# Side-chain edits in a minibinder against a Lactobacillales phosphoesterase

The chosen site on this Lactobacillales phosphoesterase poses a problem of mixed chemistry. Its loops place aromatic and aliphatic side chains beside histidines, amides and charges of both signs, so a binder must cover nonpolar surface while compensating polar groups for the water they lose. A 77-residue minibinder was edited against this site. Nothing was tested at the bench: all structures and effects on binding were computed.

Target sequence: MRLVVVSDSHGDRDILVQLVAHYKDEVVTFLHCGDSELTTTDSLFQQMTVVQGNMDFNGHFPEQVVVPVGAQKAFLTHGHLYGVNFDLTRLMLAAQAEGAQLAFYGHTHQLACEMHQGLLVLNPGSISQPRGQFQPLGGTYAVVDITATDYQVQYYDRHFEKVPQLQFKFKRA

Starting binder sequence: QNLLEYDPALPLKSGGIIRLLKGRFSPAQIEIIKEVFASGIDTVEDGREYIRRRMADFSREEKMDVLEVFLYYLERR

This is the structural model for those sequences.
């Protein structure tokens, strides 16, 4: 099962259109962690699950979504309501309360991924306005492959090319 | 990318907060956060008013970023 996780596109509709087109021949689930700054009626959101970010003033997206991903659950939120700029404790507790095995967030514009007690916690970074150590990449998104035994994470840049140093593998509980 | 590398004792102090935000917030935002922490402002209302006046020429996102940090700081004092 393949998840394509993107966030913090801040009005860059064109890169989201290109992202969907790039994966058109694959069976994937698109997840957008918020701050799209597009309207809820945008046709892109027939193809992506999207949540409300703190800069989303032109629509009322859900603040969080629990997404079925095979036999597992993914907790999708922007993260601004959970203090993710400071630590991930509240986000992890909220995801665990929903029985999720994956938690996807944004808001910080800083890519990150970590396995904590069977919970994969992942920020794809901002595809449009990256911050932090990987800002020079010019924007990122993440692909998560769920196998019987592993979560396989690969970050990509805005040209849909792998970032080779940002490849991770986590054993499933 | 281990979250424990970000001060796992929780950055309740101003220095810990600044360290977490460098490289994610602009230098201008960081300087204003330092001003607010040094000011002794200790109410939400006074902090909002300070940020509103001090950041009048900043984008809405830049102001909301700084306000979020100030509210976090107040809650954990």
């Amino acid at each position: 099962m393949r998840l394509v996780v993107v966030s913090d596109s801040h009005g860059d509709r064109d890169i989201l259109v290109q992202l969907v087109a790039h994966y058109k021949d694959e069976v994937v689930t698109f997840l957008h962690c918020g701050d799209s700054e597009l309207t809820t009626t945008d046709s892109l959101f027939q193809q992506m699950t999207v949540v409300q970010g703190n800069m989303d003033f032109n629509g009322h997206f859900p603040e969080q979504v629990v997404v079925p991903v095979g036999a597992q659950k993914a907790f999708l939120t922007h993260g601004h309501l959970y203090g993710v700029n400071f630590d991930l404790t509240r986000l992890m507790l909220a995801a665990q309360a929903e029985g999720a095995q994956l938690a996807f967030y944004g808001h910080t514009h800083q890519l990150a991924c970590e396995m904590h007690q069977g919970l994969l916690v992942l920020n794809p970074g901002s595809i449009s306005q990256p911050r932090g150590q990987f800002q020079p990449l010019g924007g990122t998104y993440a692909v998560v492959d769920i196998t019987a035994t592993d979560y396989q994470v690969q970050y990509y840049d805005r040209h849909f090319e792998k970032v080779p140093q940002l490849q991770f593998k986590f054993k499933r509980a | 990318q281990n979250l424990l590398e970000y001060d796992p004792a929780l950055p309740l102090k101003s220095g810990g907060i600044i360290r977490l935000l460098k490289g994610r917030f602009s230098p201008a935002q960081i300087e204003i956060i330092k001003e607010v922490f040094a000011s002794g402002i200790d109410t939400v209302e006074d902090g909002r008013e300070y940020i509103r006046r001090r950041m009048a020429d900043f984008s809405r996102e830049e102001k909301m970023d700084v306000l979020e940090v100030f509210l976090y700081y107040l809650e954990r004092r």

A script chose the edits and applied them to the current lead, initially the starting binder.

## L10G, P11D and D65N

Binder Leu10 rested against target Asp87, binder Pro11 had no stable contact, and binder Asp65 formed a salt bridge with target Arg131. With these edits, the complex was predicted to form far less readily. No reliable binding geometry emerged. Neutralizing the salt bridge or loosening the first strand with glycine could each have contributed.

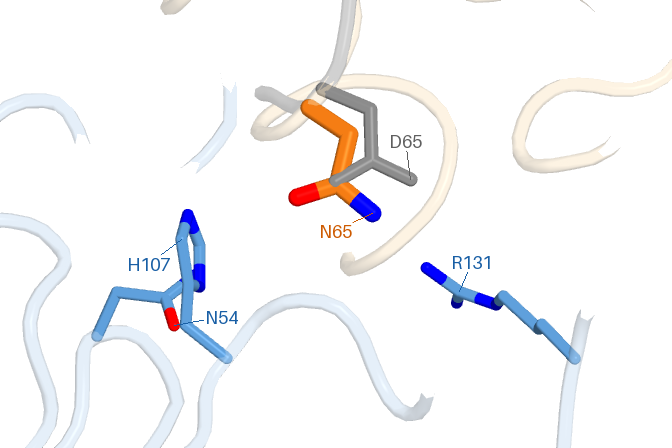
D65N is shown near target Asn54, His107 and Arg131, with the old side chain gray, the new one orange and target residues blue. Here and below, any dashes link polar atoms that lie close in one sampled model; the discussion ignores those that don't recur across predictions.

## Y6L and R24Y

Binder Tyr6 had no persistent partner, whereas Arg24, in a binder loop, hydrogen-bonded to target Asn85 and Gln110. When these edits entered the current lead, modelled binding was greatly weakened. The candidate could not be placed with confidence. Tyrosine probably could not reproduce arginine's array of donors, although Y6L may also have mattered.

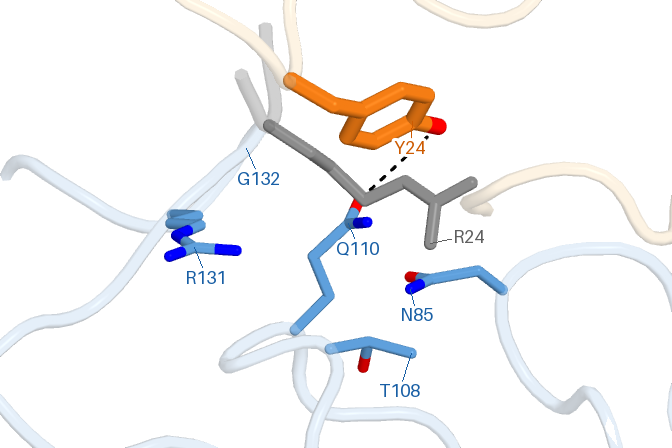
R24Y is shown with target Asn85, Gln110 and Arg131.

## Q1S and R24K

Binder Gln1 grazed target Glu114, and binder Arg24 linked target Asn85 and Gln110. Predicted engagement by this candidate waned sharply. Its contacts could not be assigned. Because lysine retains the positive charge, the result suggested a role for guanidinium geometry, though the terminal edit was not tested separately.

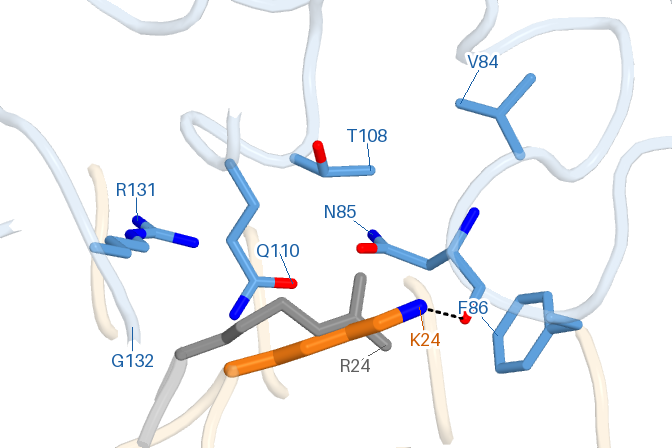
R24K is shown with target Asn85, Phe86 and Gln110.

## P11L and E61Y

Binder Pro11 lacked a lasting contact. Glu61, in the binder's third helix, lay against target Met55 and paired with target Arg131, despite the nearby negative charge of target Asp35. Once edited, the binder was expected to form its complex much less readily. No dependable placement was found, plausibly because a bulky neutral ring had replaced a partner of that arginine.

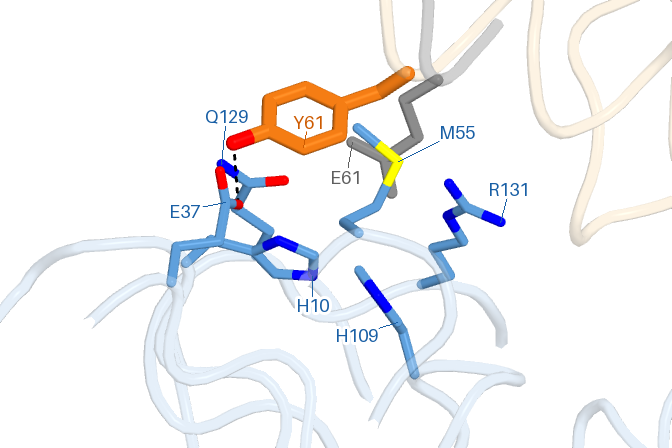
E61Y is shown with target Met55, His109 and Arg131.

## N2R, L3N and D65W

Binder Asn2 brushed target Glu114, binder Leu3 lay against target Leu88 and Glu114, and binder Asp65 paired with target Arg131. Introducing the edits severely weakened predicted binding. The bound arrangement was uncertain. Removal of a nonpolar contact and loss of a salt bridge were both plausible causes.

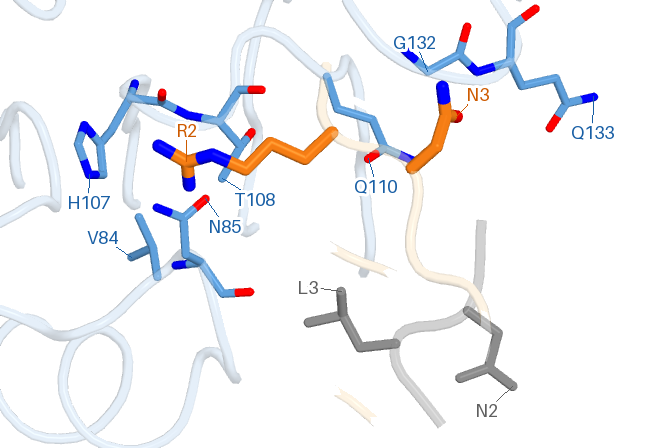
L3N and N2R are overlaid on the earlier pose, with target Val84, Asn85 and Gln110.

## R24T and R60W

Binder Arg24 donated hydrogen bonds to target Asn85 and Gln110, while Arg60, in the binder's third helix, leaned on target Phe57. Computed engagement fell steeply. No credible complex was obtained. Threonine may have been too short to keep those bonds, or tryptophan too bulky for its site.

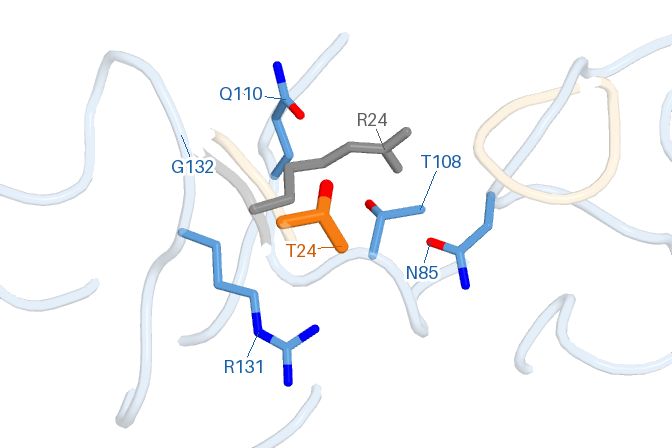
R24T is overlaid on the earlier pose, with target Asn85, Thr108 and Gln110.

## L21R and E68D

Binder Leu21 lightly touched target Asn85. Glu68, in the binder's third helix, hydrogen-bonded to target Asn85 and His107 and lay against target Phe86. With both edits, the complex was predicted to assemble far less readily. Its geometry was unresolved. Aspartate keeps the charge but is one methylene shorter, so lost reach was a reasonable explanation, alongside the added arginine.

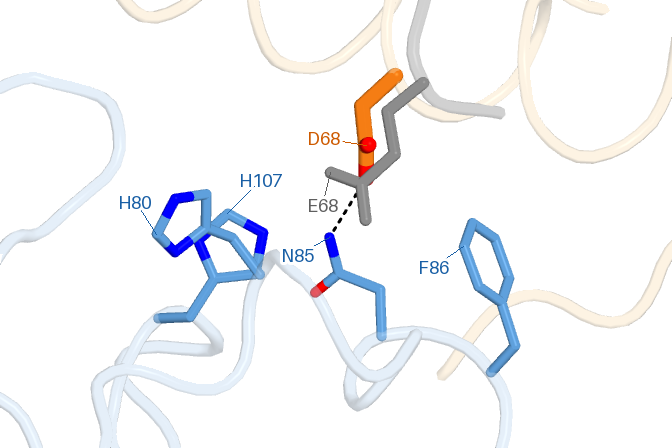
E68D is shown with target His80, Asn85, Phe86 and His107.

## L4R and Y6T

Neither Leu4, in the binder's amino-terminal loop, nor Tyr6, in its first strand, touched the target consistently. When both were replaced, predicted binding improved, and this candidate became the current lead.

The new side chains also lacked stable contacts, but the binder shifted. Its Asn2 now met target Glu114 and hydrogen-bonded to the backbone of target Met115, and its Leu3 reached target Ala112, while its Leu10 left target Asp87. The benefit therefore appeared indirect, perhaps a better-seated amino terminus, and could not be assigned to either edit.

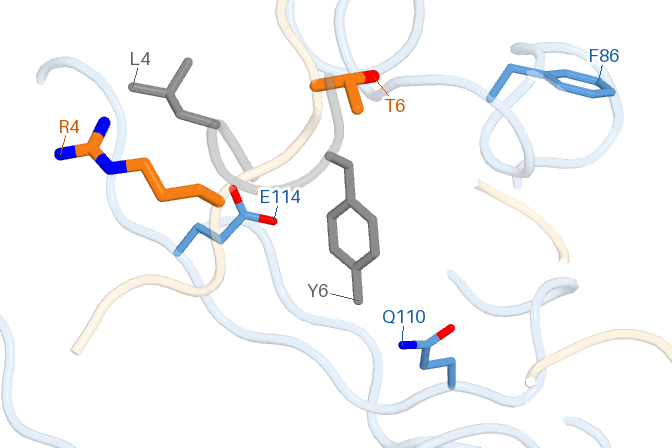
L4R and Y6T are shown with target Phe86, Gln110 and Glu114.

## L3M, E5G and R24M

Binder Leu3 sat against target Ala112, and binder Glu5 skimmed target Glu114. Binder Arg24 retained its hydrogen bonds and now lay along target Thr108 and Arg131. Modelled engagement by this candidate dropped markedly. No trustworthy orientation remained. Methionine cannot donate arginine's side-chain hydrogen bonds, and glycine may have made the terminus more mobile.

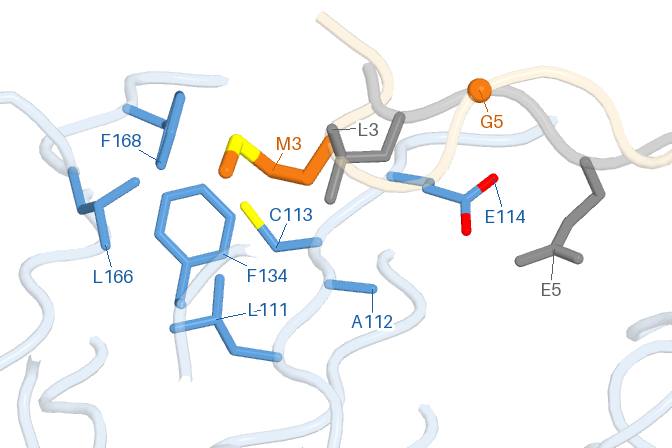
L3M and E5G are shown with target Ala112, Glu114 and Phe134.

## R24V and R60K

Binder Arg24 bonded to target Asn85 and Gln110, and binder Arg60 contacted target Phe57. After these edits, the complex was expected to form less readily.

Binder Val24 touched target Gln110 and Arg131 without the former hydrogen bonds, and binder Lys60 met target Met55 and Phe57. Binder Arg4 gained contact with target Ala112, while binder Pro8 lost target Asp87. Packing may have partly offset the missing bonds, although the contacts did not explain why this pair fared better than others that removed the same arginine.

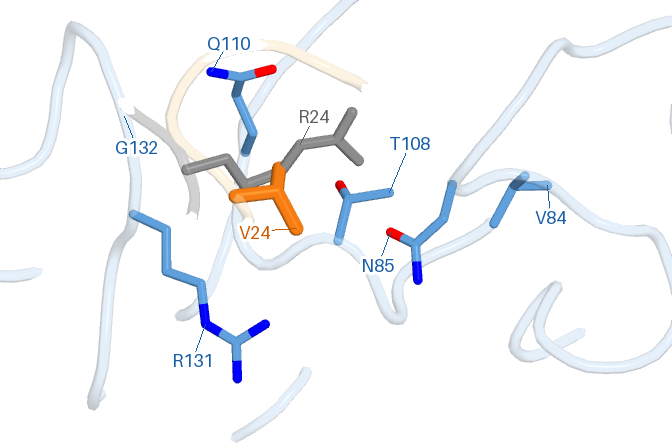
R24V is shown with target Asn85, Gln110 and Arg131.

## E61N, M64I and Y72L

Along the binder's third helix, Glu61 bonded to target His109 and Arg131, Met64 covered target Asn54 and Phe57, and Tyr72 met target Phe86. Placing these edits in the current lead greatly weakened computed binding. New contacts could not be established. A lost charge, a β-branched residue in a helix and a missing aromatic ring were all possible causes.

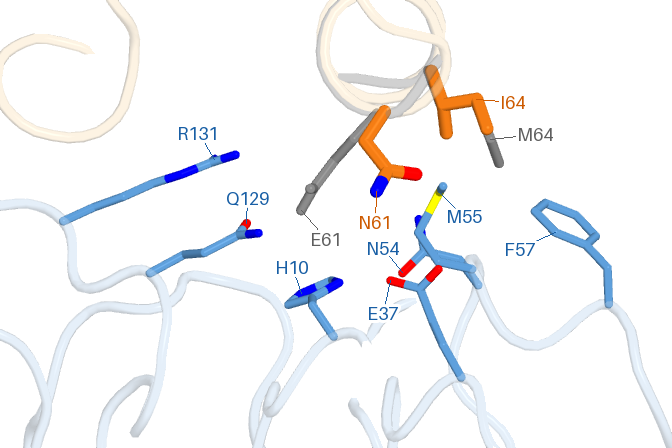
E61N and M64I are overlaid on the earlier pose, with target Asn54, Met55, Phe57 and Arg131.

## R24Y, E68M and R76A

Binder Arg24 and Glu68 both hydrogen-bonded to target Asn85, and binder Arg76 sat near the like charge of target Arg90. Predicted engagement diminished drastically. The binder had no well-defined position. Any relief of repulsion was probably outweighed by removing two polar partners of the same asparagine.

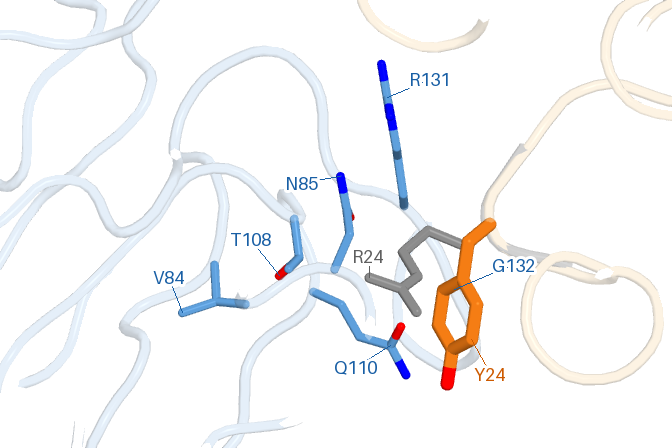
R24Y is overlaid on the earlier pose, with target Asn85, Thr108 and Gln110.

## Q1F and F25S

Binder Gln1 rested on target Phe168, while binder Phe25 only grazed target Asn85 and Arg131. With this pair, the complex was predicted to form much less readily. No reliable interface emerged. The earlier contacts explained little, although the lost ring may have supported the binder loop carrying Arg24.

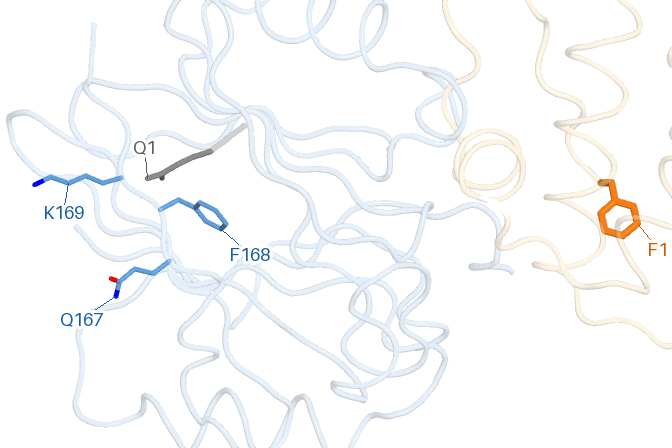
Q1F is overlaid on the earlier pose, with target Gln167, Phe168 and Lys169.

## K22R, F25Y and L71K

Binder Lys22, in a loop, and Leu71, in the third helix, had no steady partners, and binder Phe25 made glancing contact with target Asn85 and Arg131. When these edits were introduced, modelled binding improved greatly, and the candidate became the current lead.

The backbone of binder Arg22 hydrogen-bonded to target Gln110, binder Tyr25 brushed target Asn85, and binder Lys71 made no lasting contact. Elsewhere, binder Arg4 gained hydrogen bonds to target Tyr105 and the target Val84 backbone, and packed against target Ala112. Binder Asn2 lost target Glu114 and Met115, and binder Pro8 lost target Asp87. The gain may have reflected better seating of the two loops, with no single edit identifiable as its source.

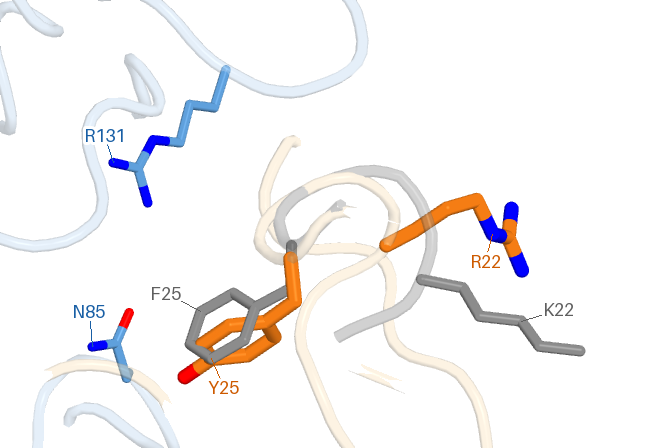
F25Y and K22R are shown with target Asn85 and Arg131.

## T6Y, R19H and D46E

Binder Thr6 and Asp46 lacked stable contacts, and Arg19, in the binder's second strand, skimmed target Phe86. Computed engagement by this candidate declined steeply. It could not be positioned reliably. Direct contacts did not account for the loss.

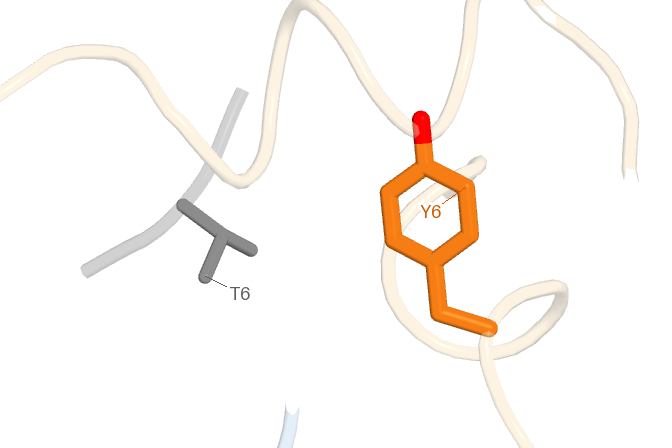
T6Y is overlaid on the earlier pose, with no target residue close enough to draw.

## T6Y, K13P and R19H

Binder Thr6 and Lys13 had no persistent partners, and binder Arg19 lay at the edge of target Phe86. So edited, the binder was expected to form its complex far less readily. None of the new residues touched the target steadily. Binder Leu3 lost target Ala112, while binder Arg24 gained packing against target Asn85. The strand edits shared with the preceding candidate may have disturbed the binder's own structure, but neither was isolated.

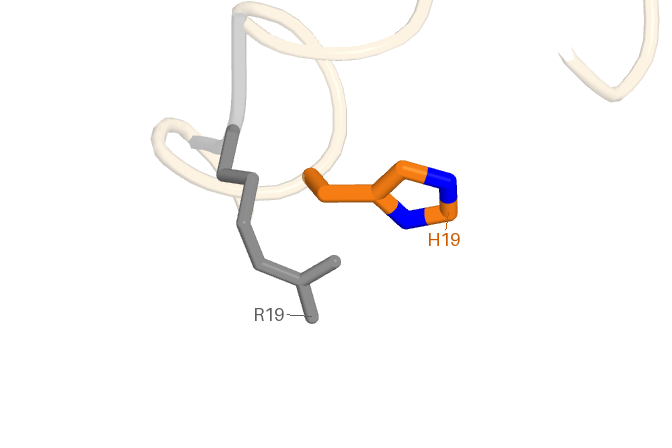
R19H is shown with the old binder overlaid on the new pose and no target residue close enough to draw.

## The resulting design and the demands of the site

The best design carried L4R, Y6T, K22R, F25Y and L71K. It was predicted to bind far better than the starting binder, through a confidently modelled interface.

Final binder sequence: QNLRETDPALPLKSGGIIRLLRGRYSPAQIEIIKEVFASGIDTVEDGREYIRRRMADFSREEKMDVLEVFKYYLERR

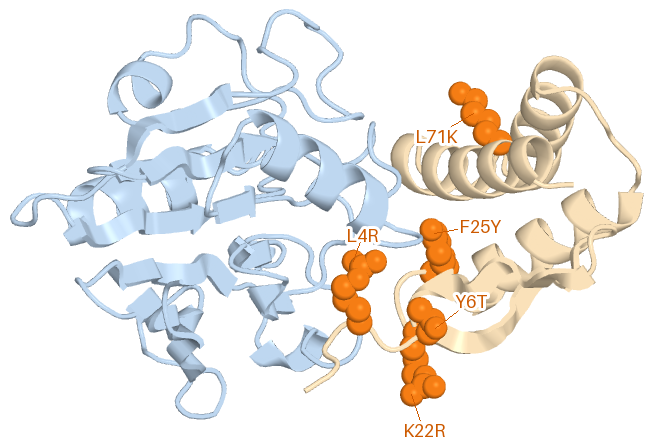
The final complex is shown with the target pale blue, the binder pale orange and side chains that differ from the start as orange spheres.

The predictions favored a third helix combining carboxylates with packing surfaces. Binder Glu61 and Asp65 paired with target Arg131, and binder Glu68 had the length to reach target Asn85 and His107. Binder Val69 and Tyr72, joined by Leu20 from a strand, covered target Phe86, while the long side chains of binder Arg60 and Met64 lay against target Phe57.

In the binder's loops, they favored a nonpolar Leu3 against target Ala112 and Phe134, and arginines at positions 4 and 24 as hydrogen-bond donors. In the final complex, binder Arg4 reached target Val84 and Tyr105, and binder Arg24 bonded to target Asn85 and the backbones of target His107 and Thr108. The main chain of binder Arg22 and Gly23 added bonds to target Gln110 and Gly132.

The predictions disfavored candidates that replaced binder Arg24, even with lysine, or that neutralized or shortened the helix's interface carboxylates. These preferences remain inferences, since edits always came in groups. The predicted gains came from keeping that polar core and editing positions with little direct contact, although other edits at such positions were costly.